# Edits to an antibody Fv against NusA

The target is the probable transcription termination protein NusA from *Halococcus morrhuae*, or possibly one domain of it.

Target sequence: MRVTLSDTALRHIALFEDVTGASAVDCLVDDDRVCFLVATGEMSDAIGPDGTTVEQVEERLDKRVSLVENADTAELFVANALAPAVVHNVTISENASTVAYAEVDRADTGVAIGRDGETIETARRLAERQFDIDDIELA

Starting Fv (VH and VL): VH: EVQLVQSGAEVKKPGSSVKVSCKASGGTFSRYAIGWVRQAPGQGLEWMGGIIPILGRADYAQKFQGRVTITADESTTTAYMELSGLTSDDTAVYYCARDYYGSGFDYWGQGTTVTVSS VL: EIVLTQSPDFQSVTPKEKVTITCRASQRIGSYLHWYQQKPDQPPKLLIKWASQSISGVPSRFSGSGSGTDFTLTINGLEAEDAGTYYCHQSYSLPWTFGPGTKVDIK

Modelled complex:
């Protein structure tokens, strides 16, 4: 239920919160990018006018930044993690493993996967950390 | 109002140890790091190490590894720094300071003067 | 270990003039750079965090800029109470380190 944050993730969250005024509940850190899980209802603060606030975060971190809005349910969470792809429905299957099946608009499949699979992989990592979801499959 | 109050000045002999306390009040203790920074007479600031009380993990500058021990007691909101094997080079003012995950030391103790003389 | 250097070591400045202090890091540190003022016999005081972010209660004449390896603290319109020593500090990687300081005096 509770996630463990690395020392680096905690430092990045501190910078993010000071720059944006929004709260982050999780942070994934890779060599060239960082993803913040933003508290529900605070995405506009994190992004800022014309994306200028999140651009400041990118400049200060010297890394690419992506943002995912937190949610109280696994279904909404998975949909948020695949944004801006249009997700029509999410079904959670709990058999031998827990898998989220996301019904993504056909035109948005590429968006949901993202460059080099970064969006779908980030969504999978966050969903596992926050909801114990083992995988996300696009339907 | 956040305040950090340190223990009083000490005069020590070479080879002994010193333990400085830092009592925090007026804010959240467990999630803020307490760092220890010293300043020899006429010299600059030197980071020695720090601890995040809720995590219990202390980190130390390599120069002090093996001689310094930093601890925290959440029940009394007090951090401690113990430096062993004192030499005259350890004569300095020792500060504790509060930090939130590397965002800068926003509150400082008044300093504790440690004088090491034979 | 990340080495910070500061320039100049010392500055004597006429009141109301602009003071510029530079800090250079031995490697890229993003904006993980903070500035402090220390007056004689006092603990340091945080002036600027994250290279350029203001601190509540610090006069607006203090500003910071820079990212990566080169950083600048500016005092726009020096006042007598600004005399003291100024330090930069990096929190990018352990061990955290401070610059050697820049002493600012009033002419």
């Amino acid at each position: 239920m509770r996630v463990t944050l690395s020392d680096t993730a905690l430092r990045h969250i501190a910078l993010f919160e000071d720059v944006t005024g929004a709260s982050a509940v999780d942070c994934l850190v890779d060599d060239d990018r960082v993803c913040f899980l933003v508290a529900t209802g605070e995405m506009s603060d994190a992004i800022g006018p014309d994306g200028t606030t999140v651009e400041q975060v990118e400049e200060r971190l010297d890394k690419r930044v992506s943002l995912v809005e937190n949610a109280d349910t696994a279904e909404l969470f998975v949909a948020n993690a695949l944004a801006p792809a249009v997700v029509h429905n999410v079904t959670i299957s709990e058999n031998a493993s827990t898998v989220a099946y996301a019904e993504v608009d056909r035109a948005d499949t590429g968006v949901a996967i993202g460059r080099d699979g970064e969006t779908i992989e980030t969504a999978r990592r966050l969903a596992e950390r926050q909801f114990d979801i083992d995988d996300i499959e696009l339907a | 109002e956040v305040q950090l109050v340190q223990s009083g000045a000490e005069v020590k002999k070479p080879g002994s140890s010193v333990k400085v306390s830092c009592k925090a009040s007026g804010g959240t203790f467990s999630r803020y790091a307490i760092g220890w920074v010293r300043q020899a007479p006429g010299q600059g600031l030197e980071w020695m190490g720090g601890i995040i009380p809720i995590l219990g993990r202390a980190d130390y500058a390599q120069k002090f590894q093996g001689r310094v021990t930093i601890t925290a007691d959440e029940s009394t909101t007090t951090a401690y720094m113990e430096l062993s094997g004192l030499t005259s080079d350890d004569t300095a003012v020792y500060y504790c300071a509060r930090d939130y995950y590397g965002s800068g030391f926003d509150y400082w103790g008044q300093g504790t003067t440690v004088t090491v003389s034979s | 270990e990340i080495v910070l250097t500061q320039s100049p070591d010392f500055q004597s400045v006429t009141p109301k003039e602009k003071v510029t202090i530079t800090c250079r890091a031995s490697q890229r540190i993003g904006s993980y750079l903070h500035w402090y003022q220390q007056k004689p016999d006092q603990p340091p005081k945080l002036l600027i965090k994250w290279a350029s972010q203001s601190i509540s209660g610090v006069p607006s004449r203090f500003s910071g800029s820079g990212s990566g390896t080169d950083f600048t603290l500016t005092i726009n319109g020096l006042e007598a109470e600004d005399a003291g020593t100024y330090y930069c500090h990096q929190s990018y990687s352990l061990p955290w380190t401070f610059g050697p300081g820049t002493k600012v005096d009033i002419k």

The site is mostly helical, covering residues between Asp7 and Val19 along with Arg60 and Leu61. Loop residues Thr4 to Ser6, Asp62 and Lys63 border it.

Binder residues carry H: for the heavy chain or L: for the light, and target residues have no prefix. Numbering is sequential along each chain and follows no antibody scheme. All structures and binding outcomes here are a model's predictions, not measurements.

## L:W50Y and L:L94H

This variant ranks as poorly as the start, but it becomes the working design. CDR-L2 gets a smaller aromatic ring, and CDR-L3 trades a hydrophobic side chain for a polar one. The model cannot place either Fv reliably, so there are no contacts to compare.

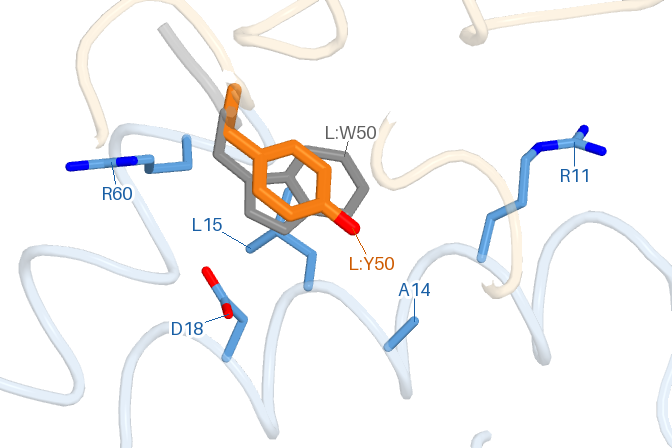
L:W50Y is shown with Arg11, Ala14, Leu15, Asp18 and Arg60, with the old side chain gray, the new one orange and target residues blue. Only one of the repeated predictions is pictured each time, with dashes for its possible hydrogen bonds; the text counts only contacts that most of the models share.

## H:D59H and L:H94L

Predicted binding stays just as poor, and neither edit is kept. Removing an acid from CDR-H2 while restoring the CDR-L3 leucine still leaves the Fv without a settled position on NusA.

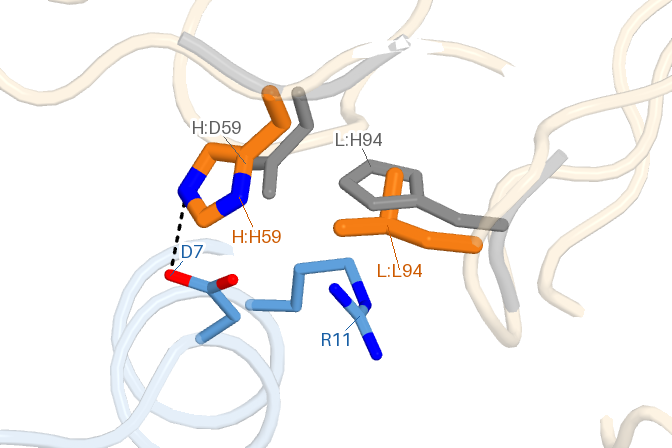
H:D59H and L:H94L appear with Asp7 and Arg11.

## H:A33E and L:H94L

By the model, this pair is no more likely to bind, and the working design stands. The returning leucine now comes with a new acid in CDR-H1, but the docking remains too uncertain to interpret.

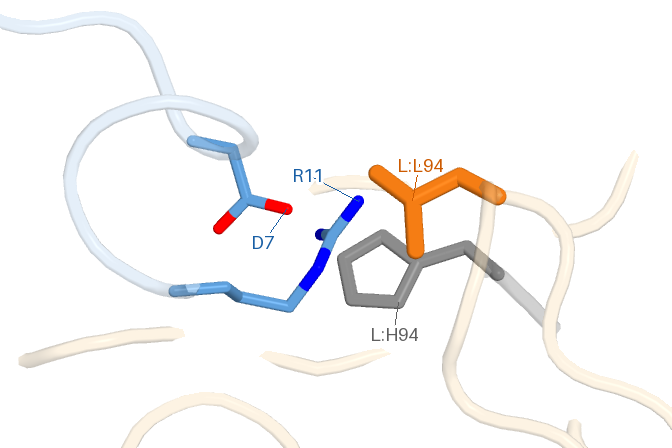
L:H94L is drawn with Asp7 and Arg11.

## H:G50Y, L:S52D and L:Q53K

Predicted affinity rises sharply, and all three edits are carried forward. A defined interface appears for the first time. In CDR-H2, H:Tyr50 hydrogen-bonds to Asp7 from a position where glycine offers no side chain. In CDR-L2, L:Asp52 forms a salt bridge with Arg60, while L:Lys53 lies against Asp18 and pairs with its charge.

The lysine also sits near the positive Arg60, a repulsion that the neighbouring aspartate may soften. Matching an acid and a base to their opposites plausibly helps orient the Fv, though no single edit can take the credit.

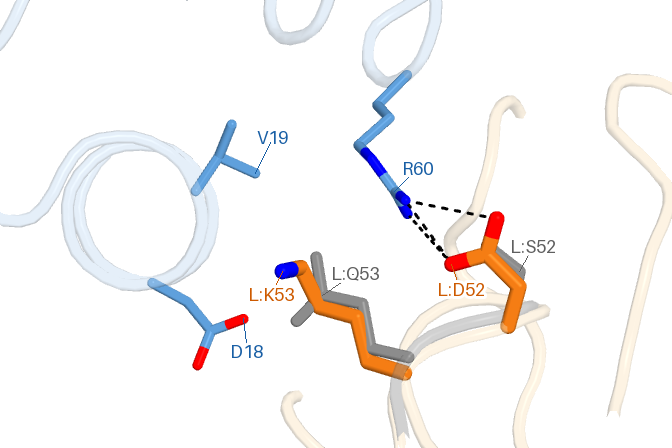
L:Q53K and L:S52D are shown with Asp18, Val19 and Arg60.

## H:D59R

The ranking hardly moves, so the edit is set aside. In CDR-H2, H:Asp59 puts a negative charge near Asp7, whereas arginine rests against that acid and forms a salt bridge. However, H:Tyr50 loses its hydrogen bond to Asp7, so the gain and loss may cancel.

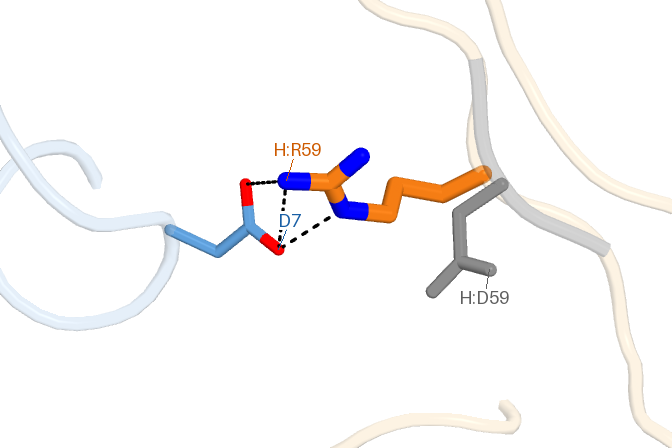
H:D59R appears with Asp7.

## H:Y50G, L:K53Q and L:H94L

These reversions make a far poorer predicted binder and are dropped. They remove the tyrosine that bonds to Asp7, the lysine that pairs with Asp18 and a histidine that only grazes Asp7 and Arg11. The Fv no longer docks reliably, even with L:Asp52 in place. The old contacts make the first two edits the likelier causes, but this variant does not separate them.

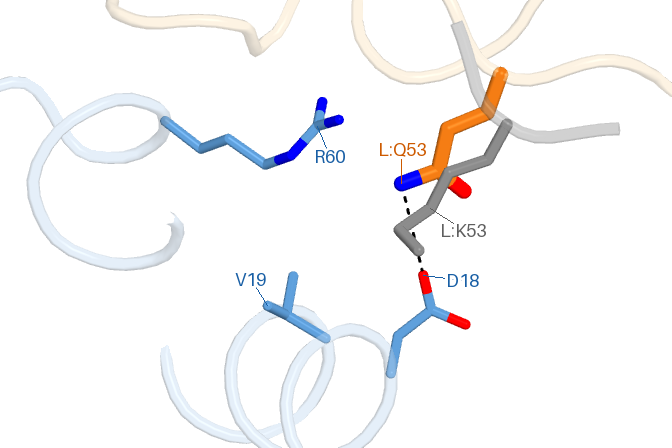
L:K53Q is drawn with Asp18, Val19 and Arg60.

## L:G30Y and L:S31Q

Predicted affinity falls steeply, and the working design keeps its CDR-L1. There, L:Gly30 brushes Arg60 and Asp62, while L:Ser31 fits against Arg60 and shares a backbone-to-backbone hydrogen bond with it. With both side chains enlarged, the model finds no dependable placement. Added bulk may prevent this close approach, or losing glycine may reshape the loop.

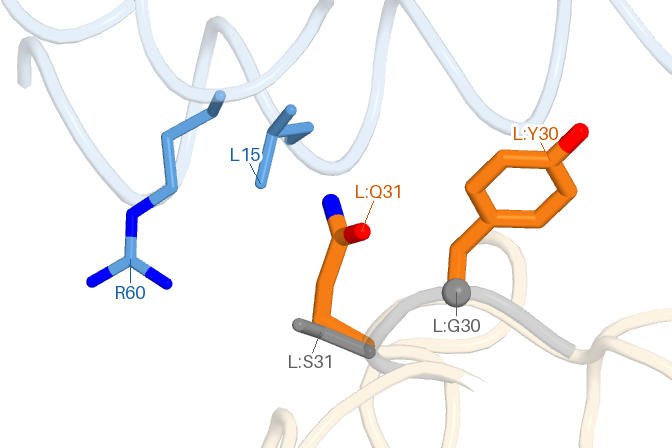
L:S31Q and L:G30Y are shown with Leu15 and Arg60, with the old binder laid onto the new pose.

## H:D59R, L:S93E and L:W96Y

Together these edits are predicted to stabilize the complex, and they enter the working design. H:Arg59 again replaces a like-charge approach to Asp7 with packing and a salt bridge, this time without costing the H:Tyr50 hydrogen bond. In CDR-L3, L:Tyr96 settles against Arg11, which tryptophan only skims. L:Glu93, like the serine before it, scarcely reaches Arg11.

Aromatic rings are good partners for arginine's flat charged group, so the tyrosine may contribute. Since H:D59R alone makes little difference, the gain seems to need at least one light-chain edit.

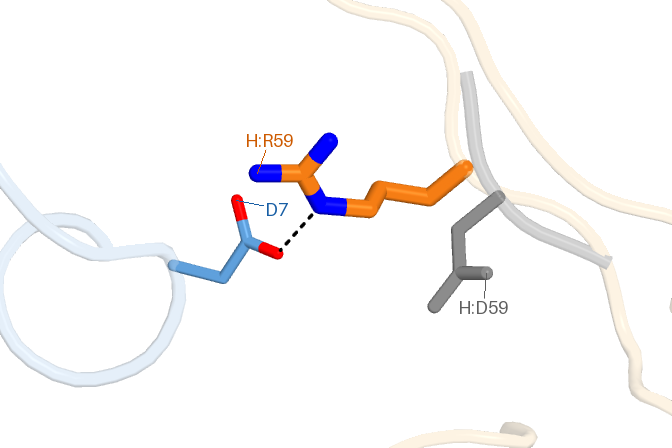
H:D59R is drawn with Asp7.

## L:H94T

This variant ranks about level with the working design and is not kept. L:His94 now lies against Asp7 and hydrogen-bonds to Arg11, while the smaller threonine makes only glancing contact with Arg11. The histidine's interactions appear to add little overall.

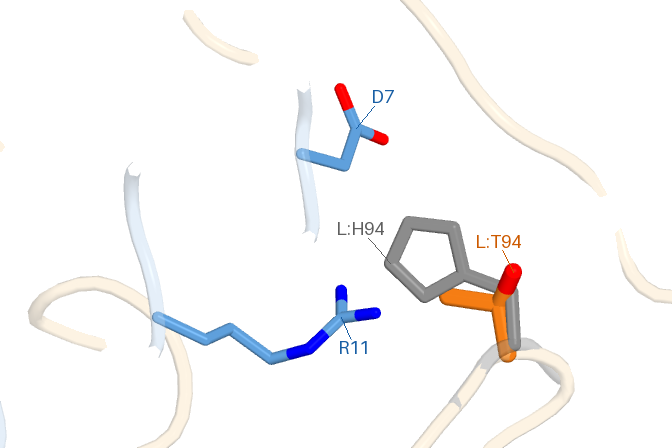
L:H94T appears with Asp7 and Arg11.

## L:H89Q and L:H94L

Predicted affinity holds roughly steady, and both edits are left behind. Neither histidine nor glutamine at L:89 in CDR-L3 makes lasting contact with NusA. L:Leu94 keeps the packing against Asp7 but gives up the hydrogen bond to Arg11, again suggesting that this bond is dispensable.

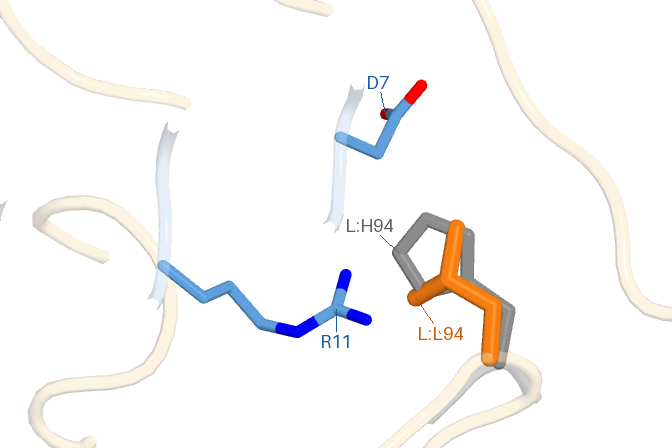
L:H94L is shown with Asp7 and Arg11.

## L:K53R

The model finds this variant about as likely to bind, so lysine stays. Both side chains contact Asp18 and Arg60, forming a salt bridge with the first and bringing like charge near the second. Arginine adds a hydrogen bond to the Asp18 backbone, with no evident benefit.

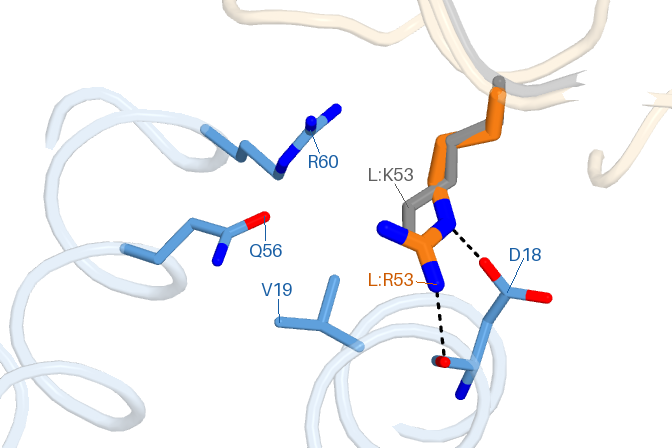
L:K53R is drawn with Asp18, Val19, Gln56 and Arg60.

## H:A33N, L:H89Q and L:H94T

The result is a comparable predicted binder, and the working design is unchanged. H:33 and L:89 make no sustained target contact before or after. Threonine again sheds the histidine's contact with Asp7 and its bond to Arg11. Elsewhere, L:Tyr32 gains a hydrogen bond to the His12 backbone, but the changes bring no net advantage.

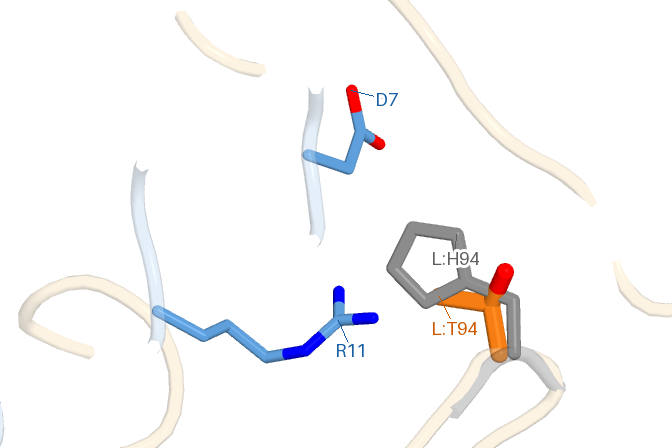
L:H94T is shown with Asp7 and Arg11.

## H:A33N and L:H94L

This pair ranks slightly better and is carried forward. H:Asn33, like alanine, has no regular partner on the target. L:Leu94 stays against Asp7 and loses the histidine's bond to Arg11. The contacts do not explain the small gain, and neither edit is tested alone.

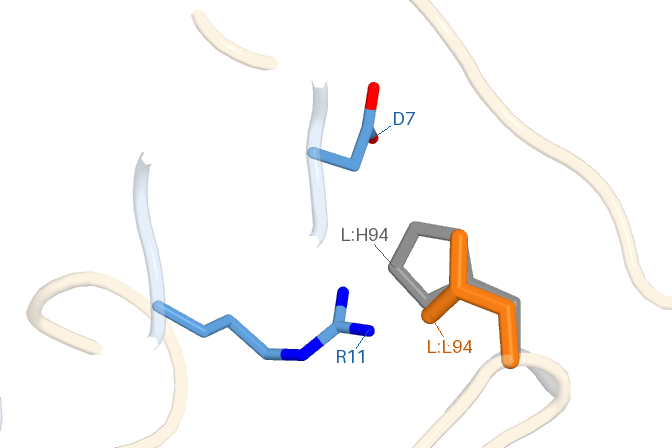
L:H94L appears with Asp7 and Arg11.

## L:H89Q

On its own, this edit leaves predicted affinity essentially unchanged and is not adopted. Neither residue engages NusA consistently, which fits the neutral results of the earlier variants containing it.

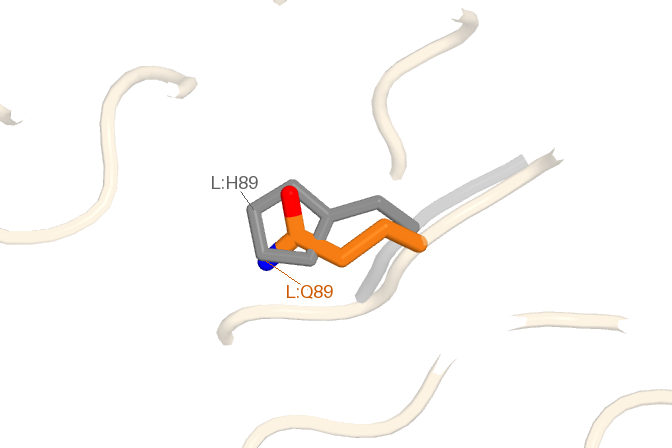
L:H89Q is shown with no target residue near enough to draw.

## L:H89Q, L:E93D and L:L94T

The predicted complex is about equally stable, so none of these edits is retained. L:Asp93 forms a salt bridge with Arg11, which the longer glutamate only brushes. L:Thr94 exchanges leucine's packing against Asp7 for a faint touch on Arg11, and L:89 still has no steady partner. The new bridge may offset the lost packing, or both may matter little.

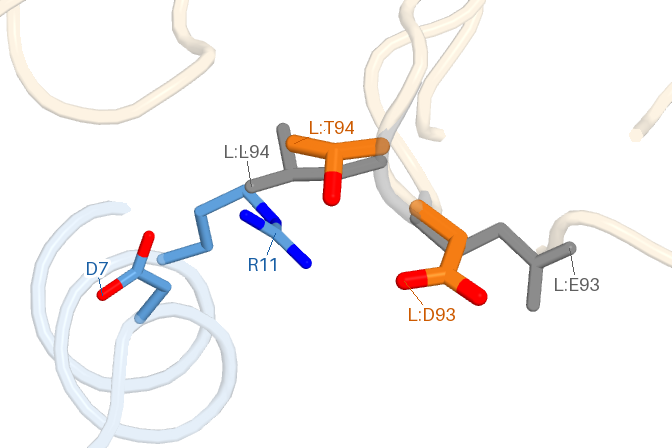
L:L94T and L:E93D are drawn with Asp7 and Arg11.

## L:K53Q and L:E93D

The variant ranks much the same, and the working design stands. L:Gln53 replaces lysine's packing and salt bridge at Asp18 with a hydrogen bond, and it removes the positive charge near Arg60. L:Asp93 again pairs with Arg11.

Lysine is therefore not essential in this setting. With L:Leu94 also tolerated, this points to H:Y50G as the likeliest cause of the earlier triple reversion's collapse, although the surrounding sequences differ.

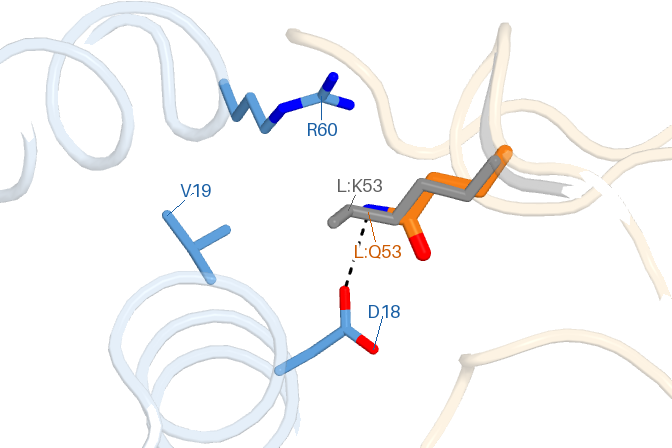
L:K53Q appears with Asp18, Val19 and Arg60.

## H:I52R and L:Y50F

By the model, this variant is far less likely to bind, and it is discarded. In CDR-H2, H:Ile52 lightly touches Asp7 and Leu10, whereas arginine bonds to the Leu5 backbone, pairs with Asp7 and lies against Leu10. L:Phe50 keeps tyrosine's packing against Leu15 and Asp18 and its backbone hydrogen bond to Arg60, and it adds contact with Ala14. H:Tyr100 also gains a hydrogen bond to Glu17.

The losses lie elsewhere. H:Arg57 loses its bond to the Leu5 backbone, H:Arg59 its packing against Asp7, and L:Tyr32 its packing against His12. Another arginine in CDR-H2 may compete with those already there, though the missing tyrosine hydroxyl cannot be ruled out. New contacts at an edited position can conceal costs across the interface.

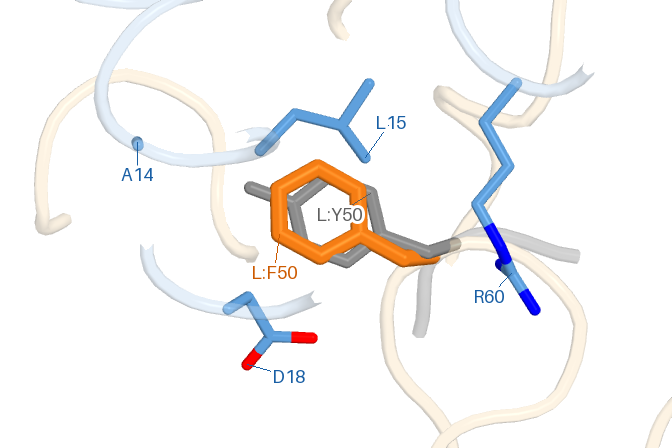
L:Y50F is shown with Ala14, Leu15, Asp18 and Arg60.

## L:Y32L

This edit is predicted to destabilize the complex, so tyrosine remains. From CDR-L1, L:Tyr32 nestles among Arg11, His12, Leu15 and Leu61, hydrogen-bonding to His12 and the Arg11 backbone. Leucine only grazes Arg60 and Leu61. This partly polar, partly hydrophobic patch appears to favor tyrosine's broad ring and hydroxyl, both of which leucine lacks.

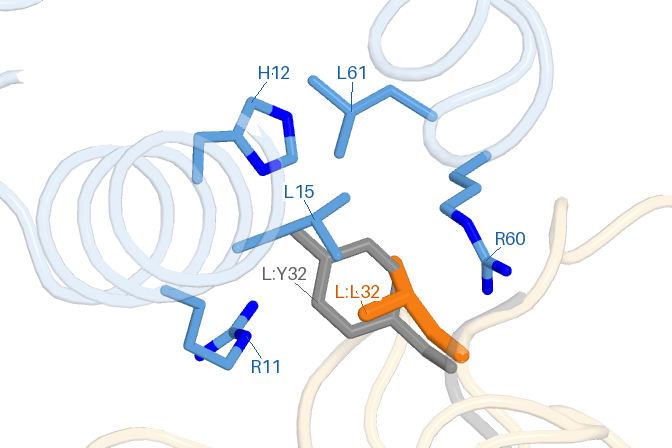
L:Y32L is drawn with Arg11, His12, Leu15, Arg60 and Leu61.

## The accumulated edits

The best design overall carries H:A33N, H:G50Y, H:D59R, L:W50Y, L:S52D, L:Q53K, L:S93E and L:W96Y, with L:94 back at its original leucine. It ranks far better than the start, and its interface is predicted with confidence.

Final sequence: VH: EVQLVQSGAEVKKPGSSVKVSCKASGGTFSRYNIGWVRQAPGQGLEWMGYIIPILGRARYAQKFQGRVTITADESTTTAYMELSGLTSDDTAVYYCARDYYGSGFDYWGQGTTVTVSS VL: EIVLTQSPDFQSVTPKEKVTITCRASQRIGSYLHWYQQKPDQPPKLLIKYADKSISGVPSRFSGSGSGTDFTLTINGLEAEDAGTYYCHQSYELPYTFGPGTKVDIK

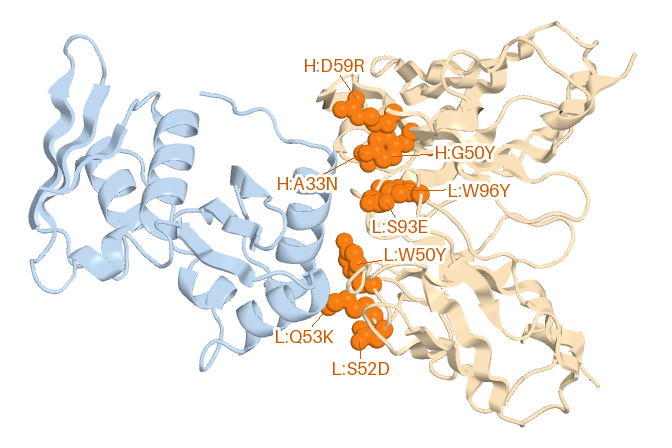
The whole final complex shows the target in pale blue, the binder in pale orange and the side chains that differ from the start as orange spheres.

## What NusA wants from a binder

The predictions favor hydrogen-bond donors and positive charge around Asp7, supplied by H:Tyr50, H:Arg57 and H:Arg59. Along the helix they favor aromatic side chains: H:Tyr101 on Leu10, H:Tyr100 on Ala14, L:Tyr96 on Arg11, L:Tyr50 on Leu15 and Asp18, and L:Tyr32 among Arg11, His12, Leu15 and Leu61. Of these, only L:Tyr32 has its value shown by a single edit. The backbones of L:Ser91 and L:Tyr92 also hold Arg11.

At the other end of the site, the modelled interface matches charges, pairing L:Lys49 and L:Lys53 with Asp18, L:Asp52 with Arg60, and L:Arg28 with Asp62. Small residues at L:30 and L:31 appear to let CDR-L1 approach the Arg60 backbone. L:53 accepts arginine and, alongside L:Asp93, glutamine. L:89, L:93 and L:94 also tolerate some variation.

The predictions argue against enlarging L:30 and L:31 together, replacing L:Tyr32 with leucine, removing H:Tyr50 along with L:Lys53, and combining H:I52R with L:Y50F. An extra salt bridge or hydrogen bond often leaves predicted affinity unchanged, so each should be weighed against the contacts it displaces.